The target is a bacterial glutamine amidotransferase, or possibly one domain of it.

Target sequence: MKKIIYLYILESMAEWEVGYILQAISMESMLKKQNREFVIKTVGMSKNPIQTIGGLTITPDCLLDEIDENNIVALLLPGAETWNNEENNQILQKALSYIDKGILVGAICGATLPLADLKVLDKFKHTSNSLDYLTLFSKQYSGKKLYVNCPAVVDCNLITASSSGGLLWAKHIIQYLKVFPCEIIESWYNYYFTGDHIYYTELISQSI

The site combines helical residues, including Asp132, Tyr133, Thr135, Leu136 and Phe137, with the loop residues Glu81, Asn84, Asn129, Ser130, Ser138 and Lys139. The binder is a 72-residue minibinder that meets this surface with its second and third helices and the loop that follows them.

Starting binder sequence: SDEVEELLDVLSRSRSSLDRRFADNIRDMIEDGDMDNRELRRAFRVFLNYAPSGSDPRARRLARRVLRALRR

Modelled complex:
């Protein structure tokens, strides 16, 4: 019985933003010595491949109606230039429903704009690329007093991040989901934040 | 100014929905009396920072010209 982290994929996705969460989850079998508890699955509006900003072609693992509602633990919304396309309204409605149910929703970069449009950011502490980004690109945004100028922000089951906040965003996600013990998460974060090999040595020694 | 209107026209016809949303929002703020030259420069600087990678290069060039025209 696996806990599923769904990553929504859409045309013009800023794929680099999710690199750290993908890397962190990939380490589970190496660090835990047991069967993987968590899996990432990509979900899209069609089985047709999409093109990322970074030049990758990605085909989703499943469609929206194939989401395993009994085993989902998180929905992750990456940055993209196409969030205003009406086809994305369905995943955004699912995100609203998941927030209400206490299921984790993560949104990074351009994914914060549709949440601003839907008034979610008026109710949760949050961040984005900048406060001006939200104010100038979303007419509906009224959440200025809840804006926190950090690379990533956690409030209840909503985790938001700027385009440069992918590492801290991933840290908050795996902390929330308790993917690893705290000491492992700190060594992992410090390794990728500093590049200092001592933290990689710590990470591997703790997992034994 | 004429340069600001030219840029907003280009953005309003863009294939990018983010460009169109930005232009529409700026026009509303101008009509509401909420935008002086300093605020317009800030807004177009934000546009240049976050414009889609596929934006028309002419829009970027126009935005840079507008920023220069709005100084002082």
């Amino acid at each position: 019985m696996k806990k599923i982290i769904y990553l929504y994929i859409l045309e013009s996705m800023a794929e680099w933003e999710v690199g750290y969460i993908l890397q962190a989850i990939s380490m589970e079998s190496m660090l835990k010595k047991q069967n993987r508890e968590f899996v990432i699955k990509t979900v899209g509006m069609s089985k047709n491949p999409i093109q990322t900003i970074g030049g990758l072609t990605i085909t989703p693992d499943c469609l929206l109606d194939e989401i395993d509602e009994n085993n989902i633990v998180a929905l992750l919304l990456p940055g993209a230039e196409t969030w205003n396309n009406e086809e994305n309204n369905q995943i955004l409605q699912k995100a609203l429903s998941y927030i209400d149910k206490g299921i984790l929703v993560g949104a990074i970069c351009g994914a914060t704009l549709p949440l601003a449009d839907l008034k979610v950011l008026d109710k949760f502490k949050h961040t984005s690329n900048s406060l001006d980004y939200l104010t100038l690109f979303s007419k509906q945004y009224s959440g200025k007093k809840l804006y926190v100028n950090c690379p990533a922000v956690v409030d209840c089951n909503l985790i938001t991040a700027s385009s440069s906040g992918g590492l801290l965003w991933a840290k908050h996600i795996i902390q929330y989901l308790k993917v690893f013990p705290c000491e492992i998460i700190e060594s992992w974060y410090n390794y990728y934040f500093t590049g200092d090999h001592i933290y990689y040595t710590e990470l591997i020694s703790q997992s034994i | 100014s004429d340069e600001v209107e030219e840029l907003l026209d280009v953005l309003s016809r863009s294939r990018s929905s983010l460009d169109r949303r930005f232009a529409d929002n700026i026009r509303d703020m101008i009509e509401d009396g909420d935008m002086d030259n300093r605020e317009l420069r800030r807004a177009f600087r934000v546009f240049l920072n976050y414009a889609p990678s596929g934006s028309d290069p002419r829009a970027r060039r126009l935005a840079r010209r507008v920023l220069r025209a709005l100084r002082r």

All structures here are modelled, and the effects on binding are estimates that have not been tested by experiment. Each variant changes one binder residue in the reference, meaning the best design so far.

## Variant 1: Tyr50Gly

Tyr50Gly is predicted to hurt binding. In the starting design, Tyr50 on helix 3 rests against target Asn129 and Tyr133 and hydrogen-bonds to the Asn129 backbone. With glycine, the binder cannot be placed reliably on the target. Losing both ring and hydroxyl is the likely cause, and glycine's flexibility may also weaken the helix.

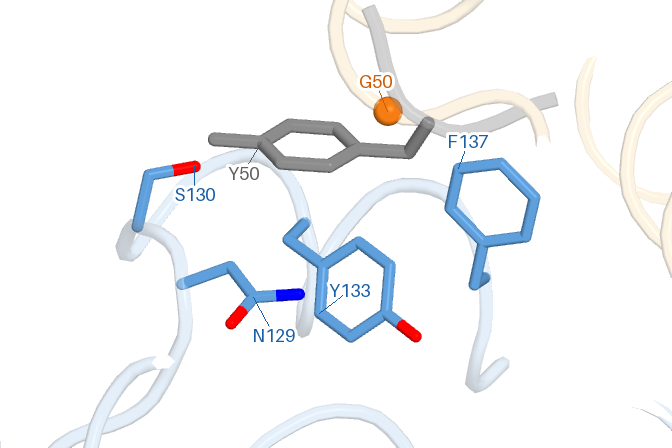
Tyr50Gly is shown with the old side chain in gray, the new residue in orange, and target Asn129, Ser130, Tyr133 and Phe137 in blue. Throughout, dashed lines are the polar contacts of just the one model drawn; the text goes by what most predictions agree on, which may be fewer bonds.

## Variant 2: Ser53Arg

After Ser53Arg, predicted binding remains comparable. This loop serine hydrogen-bonds to target Glu81 through both backbone and side chain. Arginine keeps the backbone bond and trades the other for packing against the target's Glu81 and Ile53, without forming a salt bridge. The exchange appears even, and serine stays.

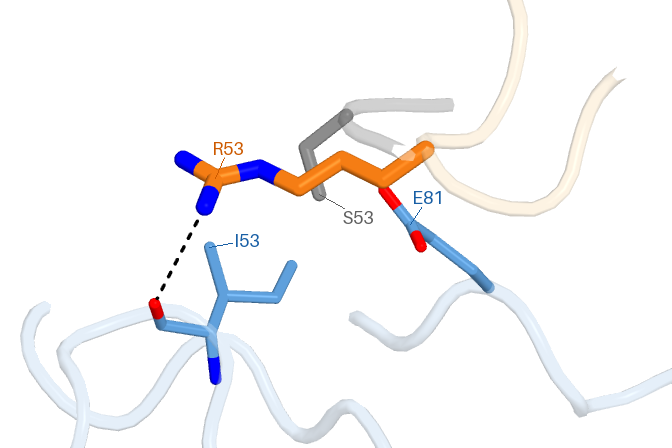
Ser53Arg is shown beside target Ile53 and Glu81.

## Variant 3: Phe22Ala

Of the reference and the Phe22Ala variant, the better predicted binder is the variant. Alanine, on helix 2, touches target Leu136 and Phe137 just as phenylalanine does. Meanwhile, binder Ile26 gains contact with Leu136 and binder Ala43 loses it. A large ring may be more than this spot needs, with a methyl group letting the helix settle more comfortably. Ala22 is carried forward in the new reference.

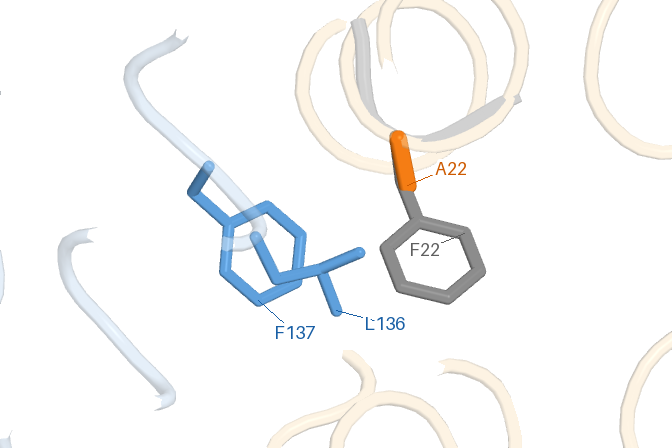
Phe22Ala is shown with target Leu136 and Phe137.

## Variant 4: Tyr50Gly

Computationally, Tyr50Gly in the Ala22 background compares very unfavorably with the reference. Here the tyrosine has a hydrogen bond to target Ser130 as well as its contacts with Asn129 and Tyr133. Removing it again leaves no dependable model of the complex, suggesting that the gain on helix 2 cannot replace this anchor on helix 3.

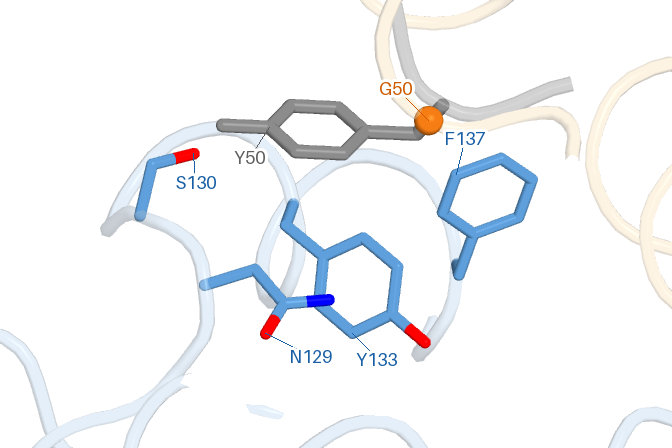
Tyr50Gly is shown among target Asn129, Ser130, Tyr133 and Phe137.

## Variant 5: Arg21Met

Against the reference, Arg21Met likely ties on predicted binding. Arg21, on helix 2, forms a salt bridge with target Asp117 and hydrogen bonds to Asn84 and the Phe137 backbone. Methionine gives these up and lies against target Phe137 and Lys139. Polar groups must shed water to pair up, which may explain why nonpolar packing serves equally well. The reference is unchanged.

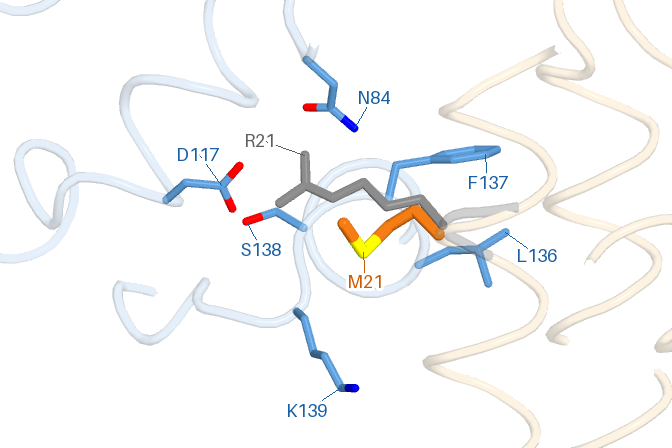
Arg21Met is shown with target Asn84, Asp117 and Leu136 through Lys139.

## Variant 6: Asn25Asp

Asn25Asp is predicted to hurt binding badly. Asn25, on helix 2, hydrogen-bonds to the backbone of target Leu136 and touches Lys139, whereas the variant has no trustworthy bound arrangement. Aspartate has nearly the same shape as asparagine but lacks its hydrogen-bond donor. A negative charge facing backbone carbonyl oxygens would be a poor substitute, even with a lysine nearby.

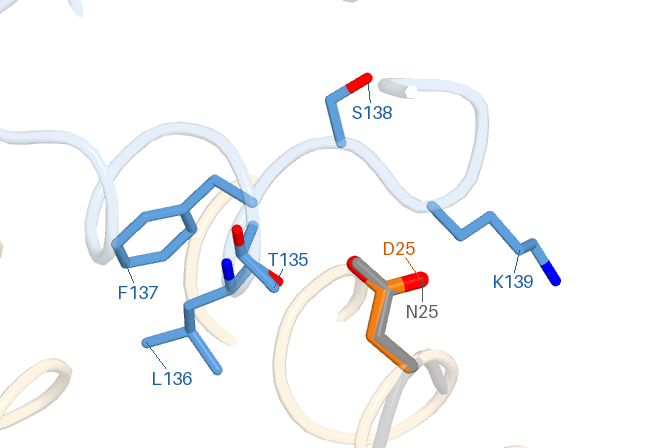
Asn25Asp is laid onto the earlier design's pose, beside target Thr135 through Lys139.

## Variant 7: Arg21Trp

After Arg21Trp, modelled binding deteriorates. Tryptophan keeps the hydrogen bond to the target's Phe137 backbone and presses against Asn84, Asp117 and Phe137, but loses the salt bridge and the bond to Asn84. Elsewhere, binder Ser17 gains a hydrogen bond to the target's Glu81 backbone, and binder Tyr50 leans on target Ser130. These gains apparently fall short, perhaps because a bulky, rigid ring covers polar groups without satisfying them.

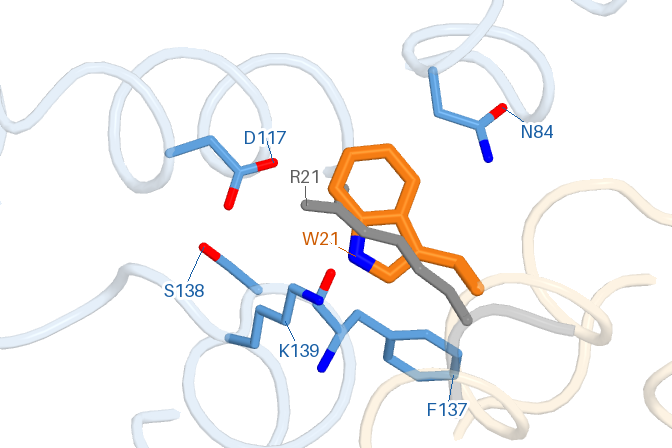
Arg21Trp is shown with target Asn84, Asp117, Phe137, Ser138 and Lys139.

## Variant 8: Ala22Ile

Between the reference and Ala22Ile, the prediction favors the reference. Alanine touches both target Leu136 and Phe137, while isoleucine reaches only Phe137. Binder Leu18 also loses target Phe137, and binder Tyr50 loses its bond to target Ser130. In return, binder Asn25 bonds to the Phe137 backbone and binder Asp28 packs against target Lys139. Together with the phenylalanine result, this suggests that bulk at position 22 disturbs the fit of the helix.

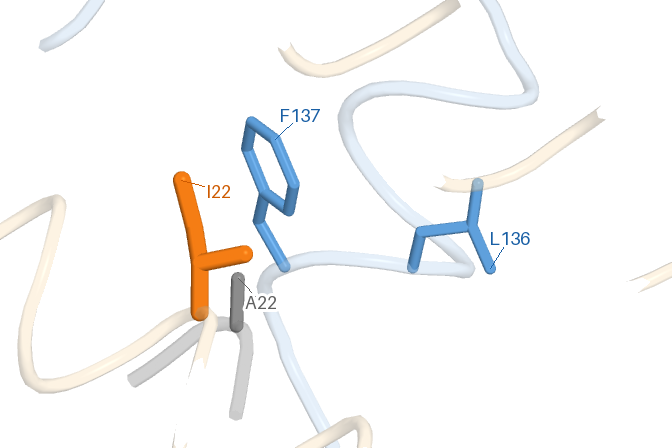
Ala22Ile is shown against target Leu136 and Phe137.

## Variant 9: Asn25Leu

The binder carrying Asn25Leu is computed to bind far less favorably than the reference. Leucine is close to asparagine in size, but its side chain cannot hydrogen-bond to the target's Leu136 backbone, and the binder's placement becomes uncertain. A charged and a nonpolar replacement both fare poorly, which points to the amide's donor group as the feature that matters.

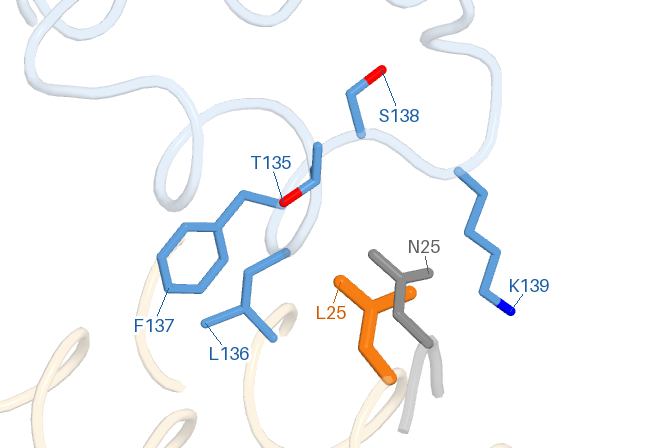
Asn25Leu is shown beside target Thr135 through Lys139.

## Variant 10: Ser17Asp

Ser17Asp is expected to roughly tie with the reference on binding. Ser17, on helix 2, only grazes target Glu81 and Asn84. Aspartate makes fuller contact with Asn84, and binder Arg21 gains packing against target Phe137, but binder Ser53 loses its backbone bond to Glu81. These shifts may cancel out, and the change is not kept.

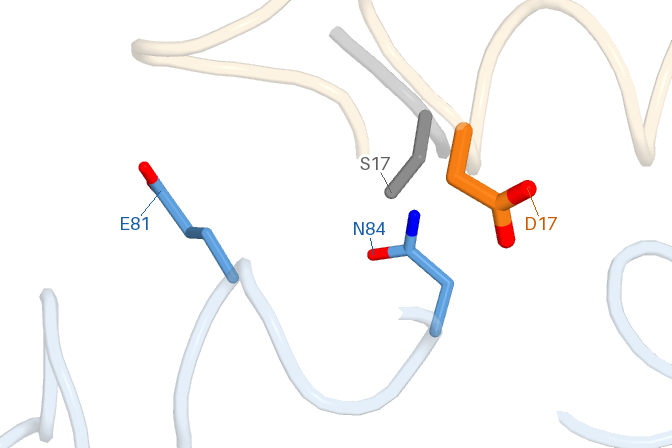
Ser17Asp is shown with target Glu81 and Asn84.

## Variant 11: Leu18Ile

Evaluated in the model, Leu18Ile greatly hurts binding. Leu18, on helix 2, sits against target Glu81 and Phe137, and no convincing complex emerges with isoleucine. The two side chains are isomers, but isoleucine branches closer to the backbone, which alters its shape and makes it less suited to a helix. Hydrophobicity alone therefore seems insufficient here.

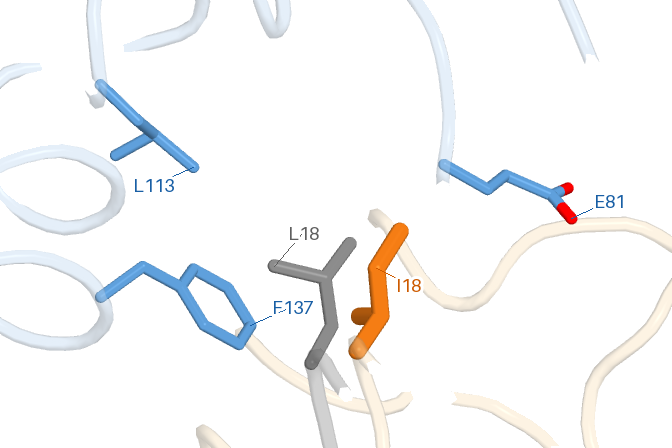
Leu18Ile is shown among target Glu81, Leu113 and Phe137.

## Variant 12: Tyr50Trp

With Tyr50Trp, predicted binding stays about the same. Tryptophan preserves the packing against target Asn129 and Tyr133 and extends to Ser163, while dropping the hydrogen bonds to Ser130 and the Asn129 backbone. Set beside the glycine results, this suggests that a large aromatic surface is the main requirement, with extra packing perhaps offsetting the lost bonds. The reference keeps tyrosine.

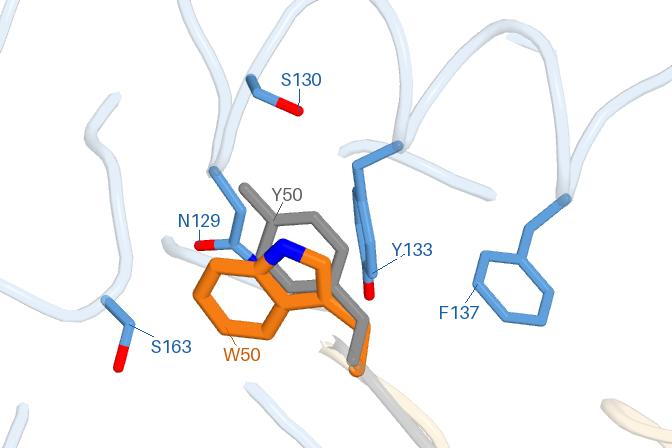
Tyr50Trp is shown with target Asn129, Ser130, Tyr133, Phe137 and Ser163.

## Variant 13: Phe47Tyr

Of the reference and the Phe47Tyr variant, the variant is predicted to bind better. Either ring at this helix 3 position only brushes target Leu136 and Phe137, and the one new contact lies elsewhere, where binder Tyr50 packs against target Ser130. The contacts do not clearly explain the gain. Tyr47 joins Ala22 in the reference.

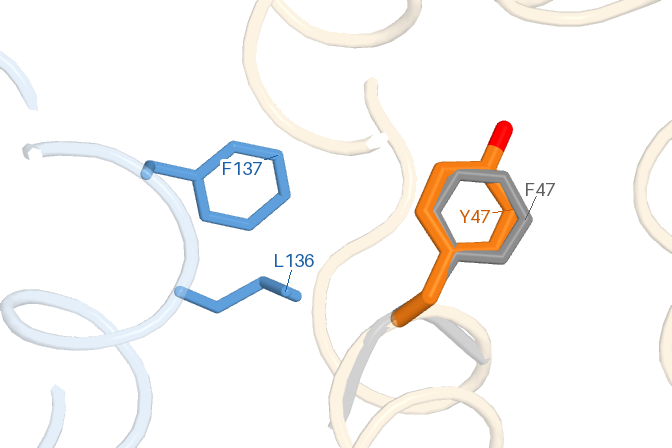
Phe47Tyr is shown near target Leu136 and Phe137.

## Variant 14: Ser17Glu

Computationally, the binder carrying Ser17Glu binds less well than the reference. Glutamate turns serine's glancing contact with target Asn84 into packing, but binder Leu18 loses touch with target Glu81. Since aspartate is tolerated, negative charge alone is an unlikely explanation. The longer side chain may fit less well or bring its charge nearer to Glu81.

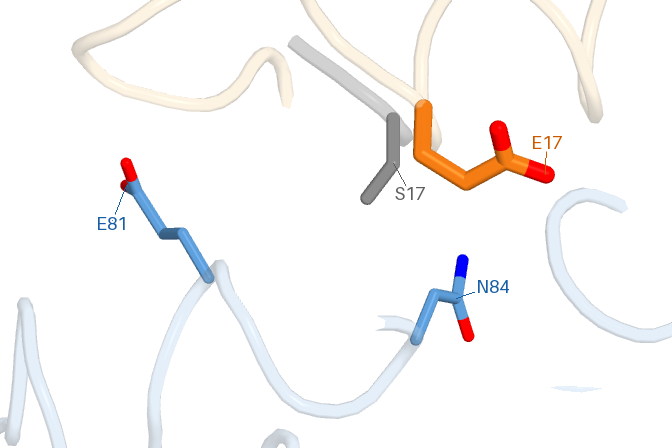
Ser17Glu is shown beside target Glu81 and Asn84.

## Variant 15: Arg21Val

Against the reference, Arg21Val likely wins on predicted binding. Valine gives up arginine's polar links to target Asn84, Asp117 and the Phe137 backbone, and nestles against Phe137, Ser138 and Lys139. Binder Ser17 now hydrogen-bonds to Asn84 and binder Asn25 to the Ser138 backbone, although binder Asp24 and Asp28 lose their salt bridges to Lys139.

With methionine neutral and tryptophan unfavorable, the advantage probably comes from compactness, which could let neighboring binder residues reach their partners. Val21 is carried forward alongside Ala22 and Tyr47.

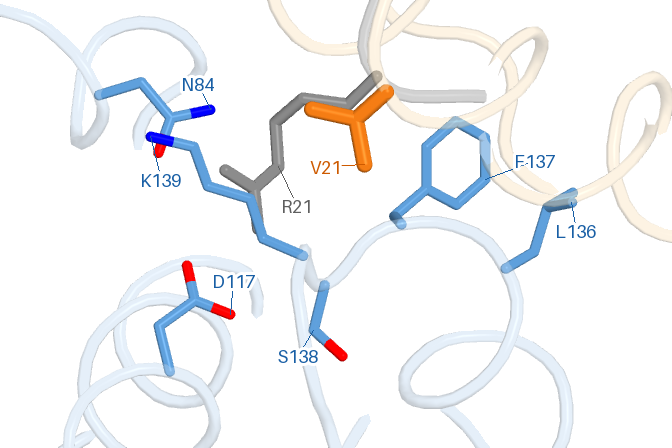
Arg21Val is shown with target Asn84, Asp117 and Leu136 through Lys139.

## Variant 16: Ser17Glu

Evaluated with Val21 in place, Ser17Glu again hurts predicted binding. Serine now both touches and hydrogen-bonds to target Asn84, and glutamate retains only the packing. The lost bond may contribute this time, though a poor match for the longer side chain would account for both backgrounds.

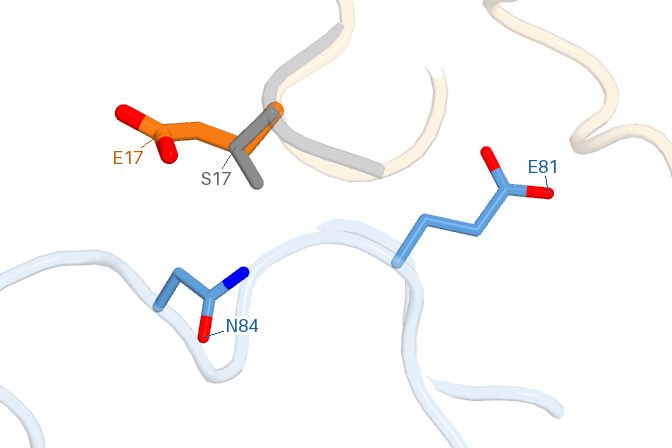
Ser17Glu is shown with target Glu81 and Asn84.

## Variant 17: Pro52Lys

After Pro52Lys, modelled binding deteriorates sharply. Pro52, in the loop after helix 3, rests against target Glu81. Lysine scarcely reaches that residue despite its opposite charge, and binder Leu18 loses its own contact with Glu81. Proline restricts the backbone, so it may hold the loop in a shape that flexible lysine cannot maintain. Proline stays.

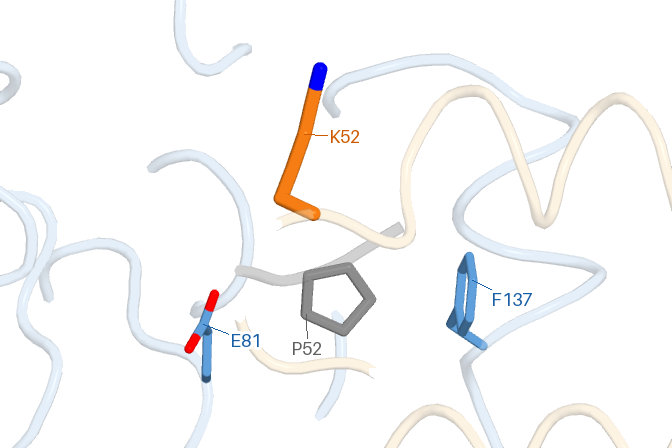
Pro52Lys is shown near target Glu81 and Phe137.

## The final design

The best design combines Phe22Ala + Phe47Tyr + Arg21Val. It is predicted to bind far better than the starting design, and its interface is modelled with confidence.

Final binder sequence: SDEVEELLDVLSRSRSSLDRVAADNIRDMIEDGDMDNRELRRAFRVYLNYAPSGSDPRARRLARRVLRALRR

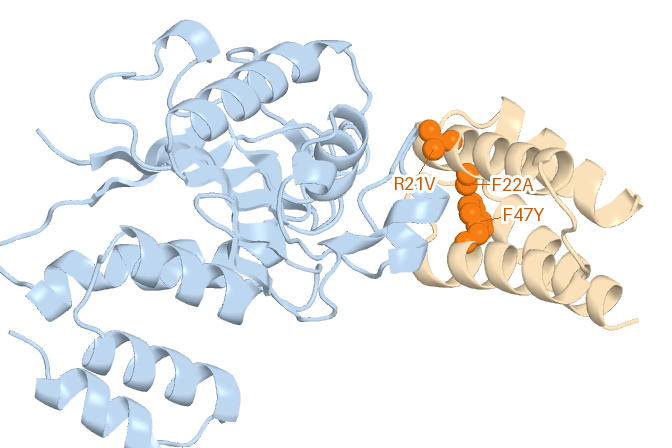
The whole final complex is shown with the target in pale blue, the binder in pale orange and the side chains that differ from the start as orange spheres.

## What this target wants from a binder

The predictions favor a binder that surrounds target Leu136 and Phe137 with well-fitted nonpolar groups. On binder helix 2, that means leucine at 18, compact valine at 21 and small alanine at 22, supported by Ile26. Two polar binder residues complete this face: Asn25 hydrogen-bonds to the target backbone at Thr135, Leu136 and Ser138, and the short Ser17 bonds to target Asn84.

On helix 3, the predictions favor a large aromatic residue at 50, against target Asn129 and Tyr133, and tyrosine at 47, which meets target Phe137 in the final model. Binder Arg42 pairs with target Asp132 and binder Val46 lies against Asp132 and Leu136, though no variant tests either. In the binder's loop, proline is favored at 52, while the backbones of Ser53 and Gly54 hydrogen-bond to target Glu81.

The changes with the largest predicted costs are glycine at 50, aspartate or leucine at 25, isoleucine at 18 and lysine at 52. Tryptophan at 21, bulky residues at 22 and glutamate at 17 are also disfavored. Overall, close fit and hydrogen bonds to the target's backbone appear to count for more in these models than extra bulk or the salt bridges of helix 2.